Amino acid replacements in a minibinder against an HCP-like protein

The target is an HCP-like protein from Diversispora epigaea.

Target sequence: MCYEDGIGTIKDEEKAFQWYLKSAEGGYSNAQFNLAVCYDNGIGTIKDEEKTFQWYLKSAEGGDIKGQCNLAICYDNGIGTIKDEEKAFQWYLKSAEGGILKDNTILPYVMIMGLEP

Starting binder sequence: SPEAEEEIKELRREAISVMRKLIYIYFKSEEEEEEDEEEKEESEEIMEEIKERLVPALKELLKAIEIIKKKQ

Modelled complex:
């Protein structure tokens, strides 16, 4: 599969979106996270809060720490779902347990951040 | 009781604040490029110090929430 036309163009975003969509439908939780980011920011697709929530949910259930954190944000702010502080709390906790709390280790492995400072 | 529910809500908000800081630190450490070994070592020491303060604080908040829920 060789699709390498124009870097930083709208066509590049649409191809990245299609690749994330294919991978996400294949069940890869990190791809599901990236697909949700695409819907959240209108990258290669029209912005869509309901799909943002649904794909963060799939990513989070698949164990992706960024997906879990962003799903918590969705519940905390009512993005694509009814605001629910208890579910936000539970998903934040799951994300933190998988990341910083696991075995009290800080592992410097690169992941795209879905959390805004 | 309504008072217990409100107390749980406040404790959850505090716990969320701590968890967001911990998650931010976790992703920040994975994102930063380390230019040399001294800079990397200093960053790891700072993050460990912050974790040592925040993790126990979070655990106490979670314990407090569970205690209140069990009395319900």

Every judgment of binding here comes from a prediction, and the structures too are computed rather than measured.

The first mutant carries E48K, which reverses the charge of a glutamate in the binder's second helix that has no stable contact with the target. When E48K is introduced into the starting design, predicted binding declines. The lysine finds no lasting partner either, although the binder shifts and its R20 gains a salt bridge to target D76. These contacts do not explain the decline. The starting design remains the current lead.

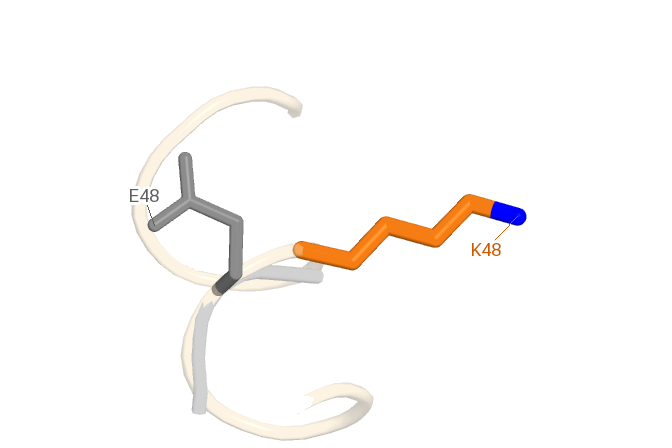
E48K is shown with the old side chain gray and the new one orange; target residues, blue in other close-ups, are too distant to appear. Only one of the repeated predictions is pictured each time, with dashes for its possible hydrogen bonds; only those that persist from model to model count as bonds in the text.

The next mutant is I8Y/V55I/I65M. Binder I8, in helix 1, has no regular partner, while in helix 2, V55 rests on target L101 and I65 on target F89. This variant is predicted to be a better binder, and it becomes the current lead with all three replacements. Y8 packs against target E86 and hydrogen-bonds to it, which an isoleucine side chain cannot do. I55 keeps target L101, and M65 touches target F89 and M113. In the adjusted pose, binder R12 adds a salt bridge to target E85. Both polar and nonpolar contacts may contribute, but this mutant cannot separate them.

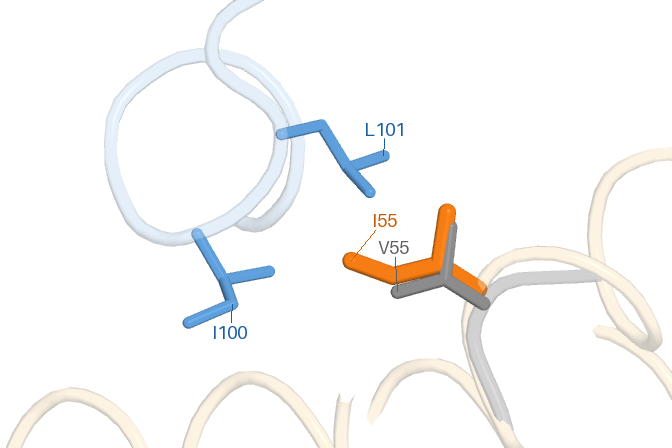
V55I is shown beside target I100 and L101.

In Y8Q/I16V/K51M, the residues replaced are the tyrosine bonded to target E86, a helix 1 isoleucine lying on target F89 and Y92, and a helix 2 lysine against target I100. Together the replacements make the design bind far worse in the prediction. No reliable placement of the binder emerges, so the loss cannot be traced to a particular contact, and the current lead is kept.

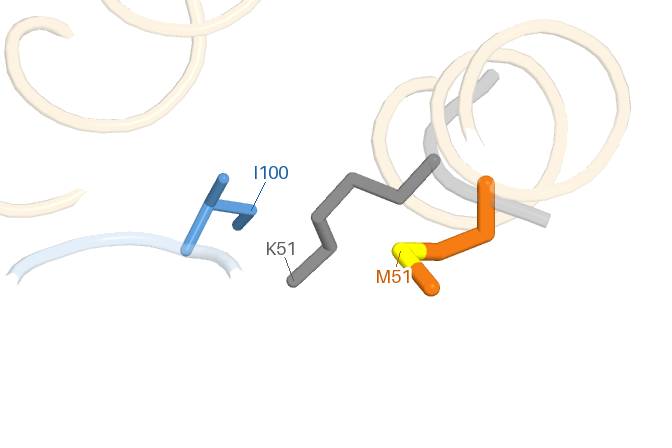
K51M is overlaid on the current lead's pose, near target I100.

I16S puts a small polar serine in place of the isoleucine that touches target F89 and Y92. Its computed effect on binding is about neutral, and it is not adopted. S16 keeps target Y92 but loses F89, while the binder moves and its R20 pairs with target D76. Either the contact between position 16 and target F89 is dispensable, it seems, or the new salt bridge offsets its loss.

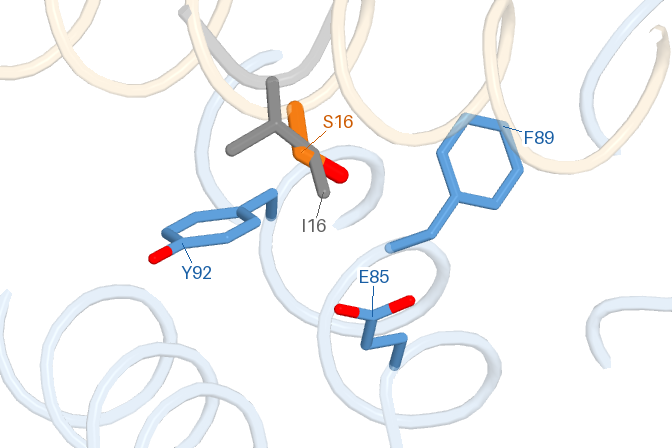
I16S is shown with target E85, F89 and Y92.

L58P replaces a helix 2 leucine that only grazes target L101. When it enters the current lead, predicted binding declines sharply, and the leucine stays. The mutant has no dependable pose to inspect. Proline lacks the backbone amide hydrogen that a helix uses for hydrogen bonding, so damage to the binder's fold is a likelier cause than the loss of so marginal a contact.

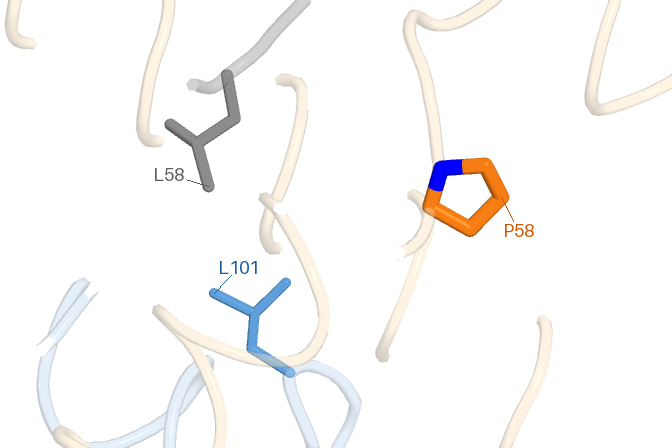
L58P is overlaid on the current lead's pose, beside target L101.

Y26T/E66M/K70V alters both helices. Binder Y26, in helix 1, lies against target I65, G99 and I100; in helix 2, E66 touches target I112 and K70 just brushes it. The variant is modelled as a much worse binder than the current lead and is set aside. Its position on the target is uncertain. Threonine probably cannot cover the surface that the tyrosine ring does, but the other replacements may share the blame.

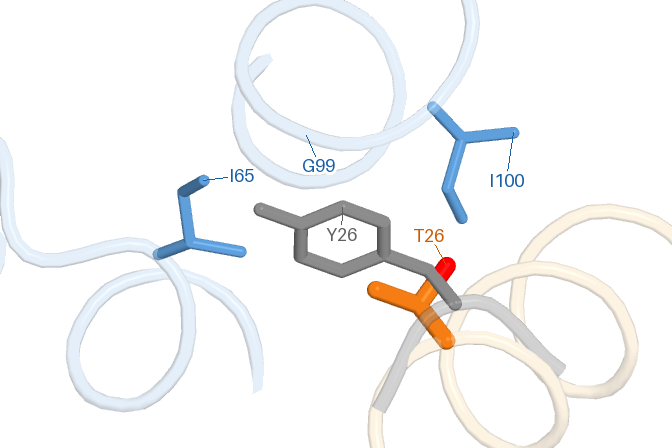
Y26T is shown with target I65, G99 and I100.

L62K places a charge in helix 2 where leucine nestles among target F89, I106 and Y109. It makes the design bind far worse in the model and is dropped. K62 holds no steady contact, and as the binder shifts, its I23 leaves target S95 and A96 and its Y26 leaves target G99. The hydrophobic patch probably suits a charged side chain poorly, and contacts gained elsewhere do not appear to compensate.

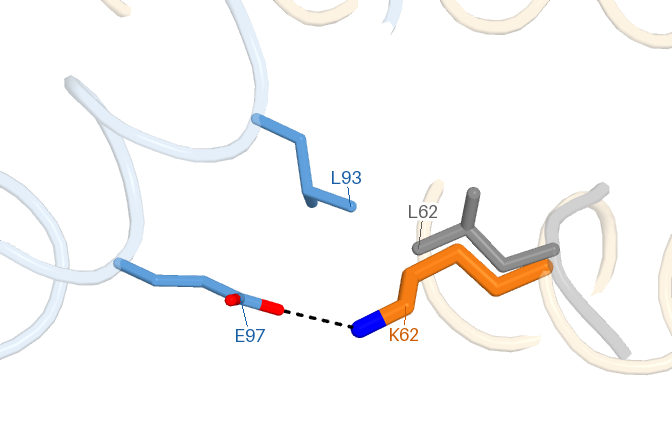
L62K is shown with target L93 and E97.

R12V/A15T/E31K lies wholly in helix 1. Binder R12 forms salt bridges with target E85 and E86 and, like A15, leans on target F89, whereas E31 has no consistent partner. The predicted effect is strongly unfavorable, leaving the current lead in place. No trustworthy pose results. Removing a positive charge from beside two acidic residues is a plausible cause, as is crowding at position 15, but neither is tested alone.

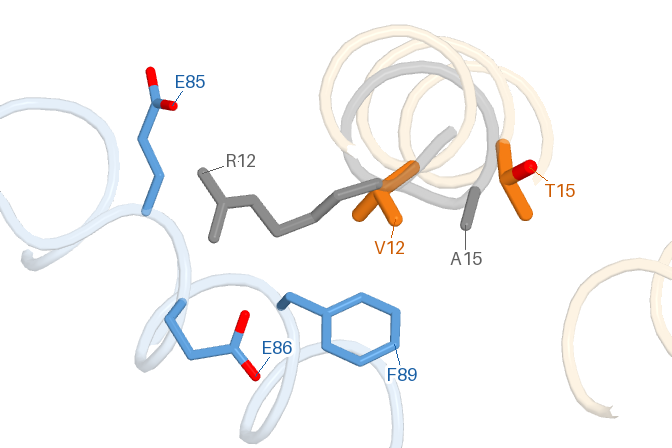
R12V and A15T are overlaid on the current lead's pose, with target E85, E86 and F89.

I16L exchanges the isoleucine on target F89 and Y92 for its isomer. With this replacement, predicted binding falls steeply, and isoleucine is retained. L16 keeps both aromatic partners and adds target E85 and A88, but binder L22 and K51 lose target I100, and binder F27 loses target I65. Since the smaller serine is tolerated, the likely problem is shape: leucine branches farther from the backbone and may lever the binder away from its other contacts.

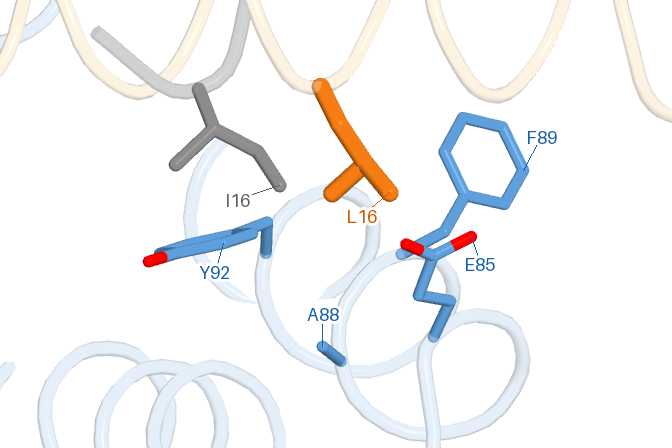
I16L is shown among target E85, A88, F89 and Y92.

K59L removes the charge of a helix 2 lysine that lies against target I106. The variant is predicted to be about as good a binder as the current lead, and it is not carried forward. L59 meets target M113 and L115 instead, and binder I23 slips off target S95. One set of packing contacts appears to be traded for another of similar worth.

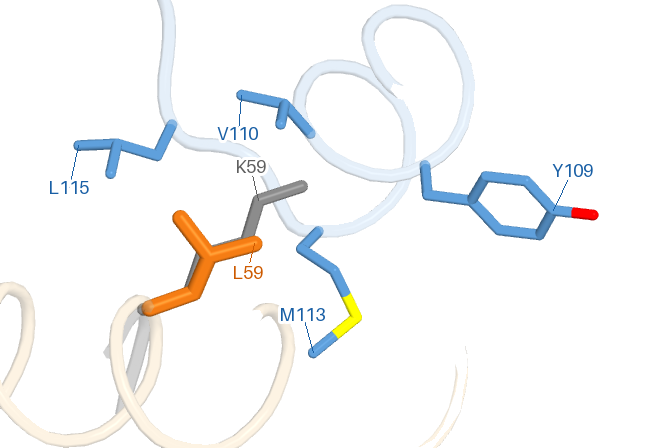
K59L is shown with target Y109, V110, M113 and L115.

I16T returns to the isoleucine on target F89 and Y92, this time with a smaller, polar side chain that branches at the same carbon. The design binds much as before in the prediction, so the current lead stands. Like serine, threonine keeps only target Y92, and binder R20 pairs with target D76; binder I23 also loses target S95. Position 16 seems able to accept a small, uncharged residue.

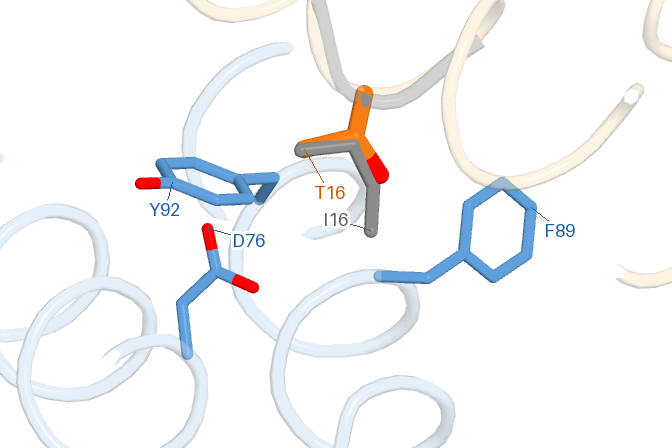
I16T is shown with target D76, F89 and Y92.

M65I restores the starting residue in helix 2, where methionine touches target F89 and M113. The computed effect is unfavorable, and methionine stays. Isoleucine reaches the same two residues in a shifted pose, so the contacts alone do not explain the difference, although the flexible methionine may fit them better. This reversal isolates one of the three earlier replacements and indicates that M65 contributes to the current lead.

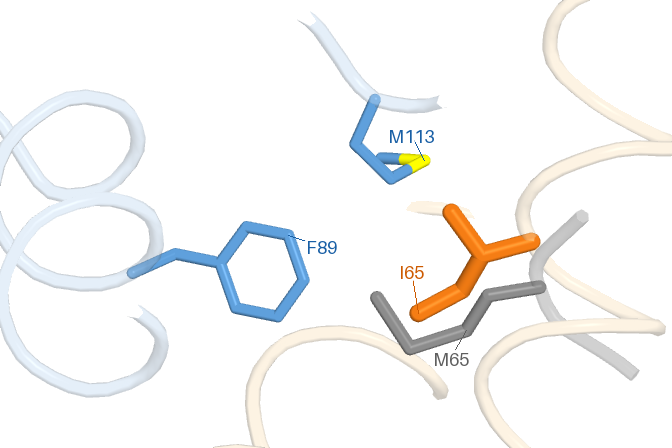
M65I is shown with target F89 and M113.

F27W enlarges a helix 1 aromatic residue that sits on target I65 and K66. When it is introduced, predicted binding declines greatly, and phenylalanine is kept. The binder moves, and W27 retains target K66 but not I65. The larger indole ring probably cannot settle into the space that the phenyl ring occupies.

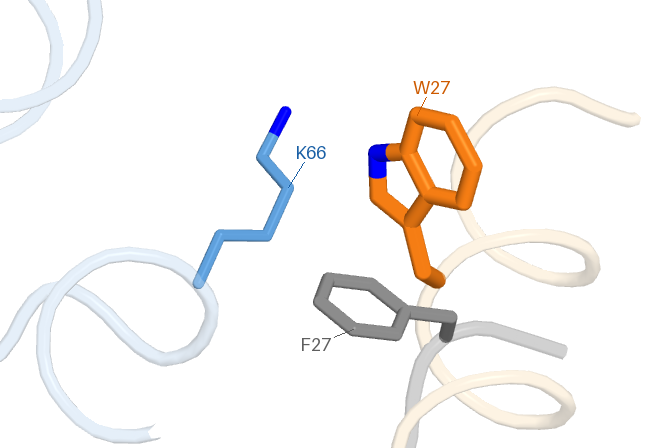
F27W is shown beside target K66.

R12M/L22K/F27M changes three contacts along helix 1: R12 with target E85, E86 and F89, L22 with target I100, and F27 with target I65 and K66. This variant is expected to be a far worse binder than the current lead and is discarded. It cannot be placed on the target with confidence. Lost salt bridges, a charge beside a hydrophobic residue and a missing ring are all possible causes.

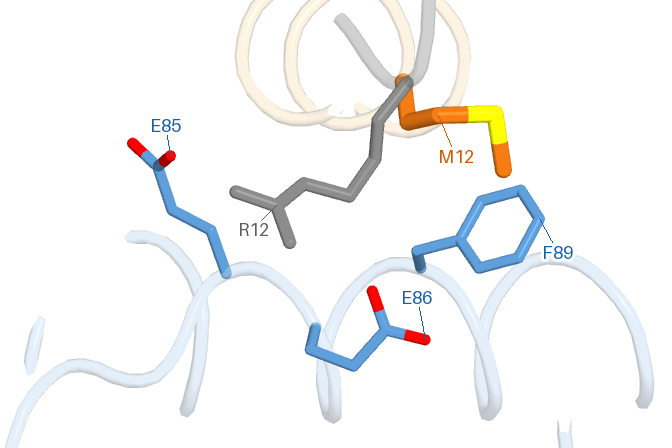
R12M is overlaid on the current lead's pose, with target E85, E86 and F89.

L62A trims the leucine on target F89, I106 and Y109 to a methyl group. The replacement makes modelled binding much worse and is not kept. A62 has no persistent contact, and among other rearrangements, binder R20, L22 and I23 lose their packing on target Y92, I100 and S95, respectively. Because alanine and lysine both fare badly, charge alone cannot be the explanation; the site probably needs leucine's hydrophobic bulk.

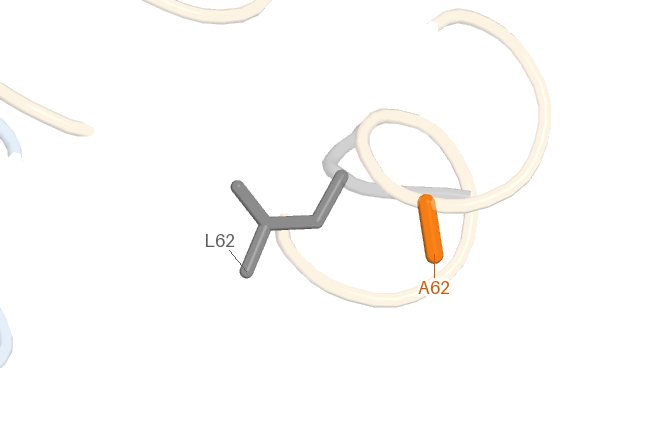
L62A is shown with no target residue near enough to draw.

Y26M substitutes a flexible chain for the ring that covers target I65, G99 and I100. Its predicted effect is unfavorable, so tyrosine remains. M26 holds only target G99, and binder A15 loses target F89 while binder K59 gains target Y109. A broad, flat ring seems to span this patch better, which would also fit the result for the triple mutant containing Y26T.

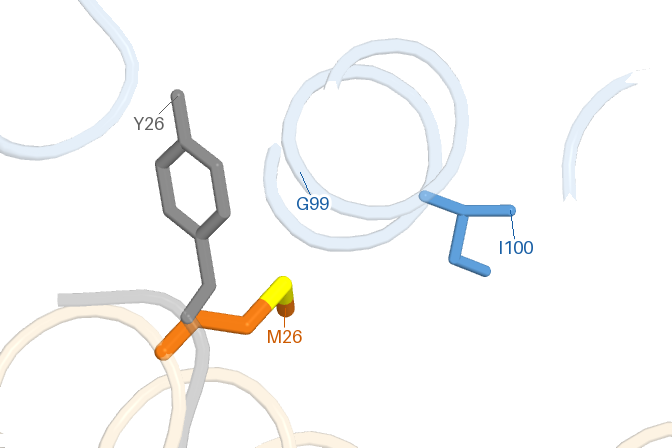
Y26M is shown with target G99 and I100.

In I16D/R20M/M65I, the residues replaced are I16, on target F89 and Y92; R20, which extends from helix 1 to pack on and hydrogen-bond to target Y92; and M65, on target F89 and M113. With all three introduced, predicted binding drops far below that of the current lead, which is retained. No convincing pose is found. M65I is already unfavorable alone, and a carboxylate beside aromatic rings or the lost hydrogen bond may add to the cost.

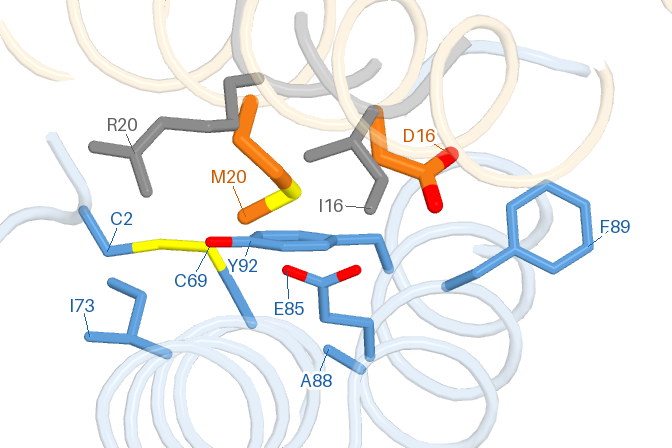
I16D and R20M are overlaid on the current lead's pose, with target residues including I73, E85, F89 and Y92.

I23L exchanges a helix 1 isoleucine, which contacts target C69, S95 and A96, for its isomer. The variant is predicted to be a better binder and becomes the current lead. L23 keeps the same partners, while the pose adjusts and binder F27 also reaches target C69. Leucine's shape may suit these small residues better. The same exchange is costly at position 16, so its value evidently depends on the surroundings.

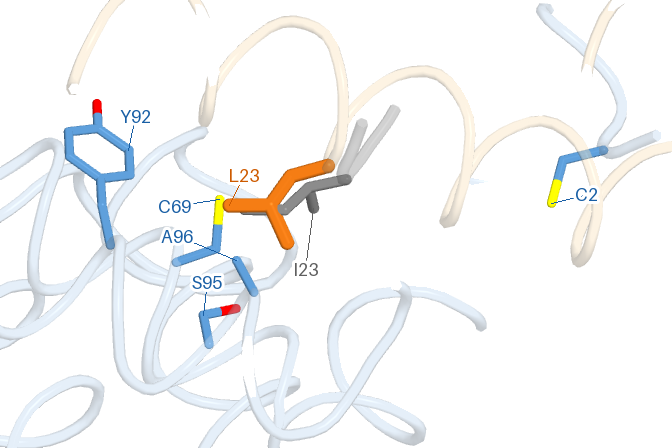
I23L is shown with target C2, C69, Y92, S95 and A96.

E66A shortens a helix 2 glutamate that, in the current lead, rests on target Y109. It leaves predicted binding about the same and is not adopted. A66 touches target I112 instead, which suggests that the carboxylate contributes little here.

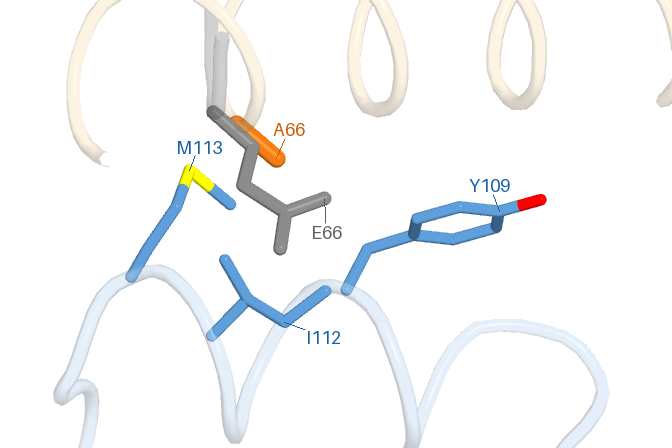
E66A is shown with target Y109, I112 and M113.

The best design overall carries I8Y/I23L/V55I/I65M and is predicted to bind far better than the starting design, with a confidently modelled interface.

Final binder sequence: SPEAEEEYKELRREAISVMRKLLYIYFKSEEEEEEDEEEKEESEEIMEEIKERLIPALKELLKAMEIIKKKQ

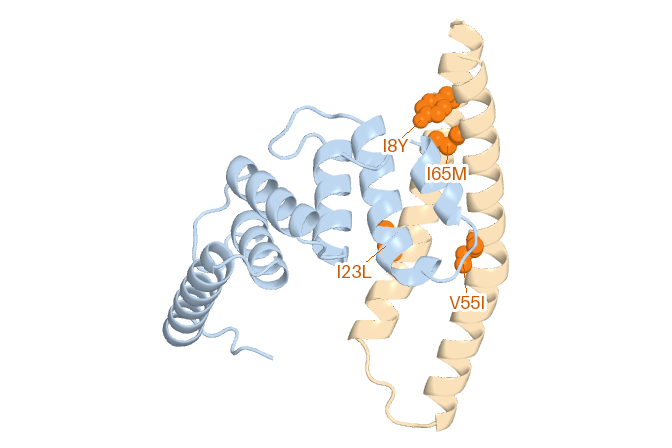
The final complex is shown with the target pale blue, the binder pale orange and the side chains that differ from the start as orange spheres.

For this target, the predictions favor a closely fitted hydrophobic face with polar contacts at its edges. Single replacements give the clearest evidence: leucine at binder position 62 against target F89, I106 and Y109; leucine at 23 against target C69, S95 and A96; tyrosine at 26 over target G99 and I100; phenylalanine at 27 on target I65, K66 and C69; and methionine at 65 beside target F89. Binder A15, M19, L22 and I55 extend this face, though none is tested alone.

The polar preferences are less certain, resting mainly on the modelled structure. Binder Y8, R12 and R13 engage the acidic group of target D76, E85 and E86, while binder R20 hydrogen-bonds to target Y92 and binder E31 pairs with target K66. Positions 59 and 66 allow some freedom, and position 16 accepts isoleucine, serine or threonine. The predictions disfavor leucine at 16, methionine at 26, tryptophan at 27, lysine at 48, proline at 58, and a small or charged residue at 62. They appear to reward side chains that fit their own site while leaving the rest of the interface seated.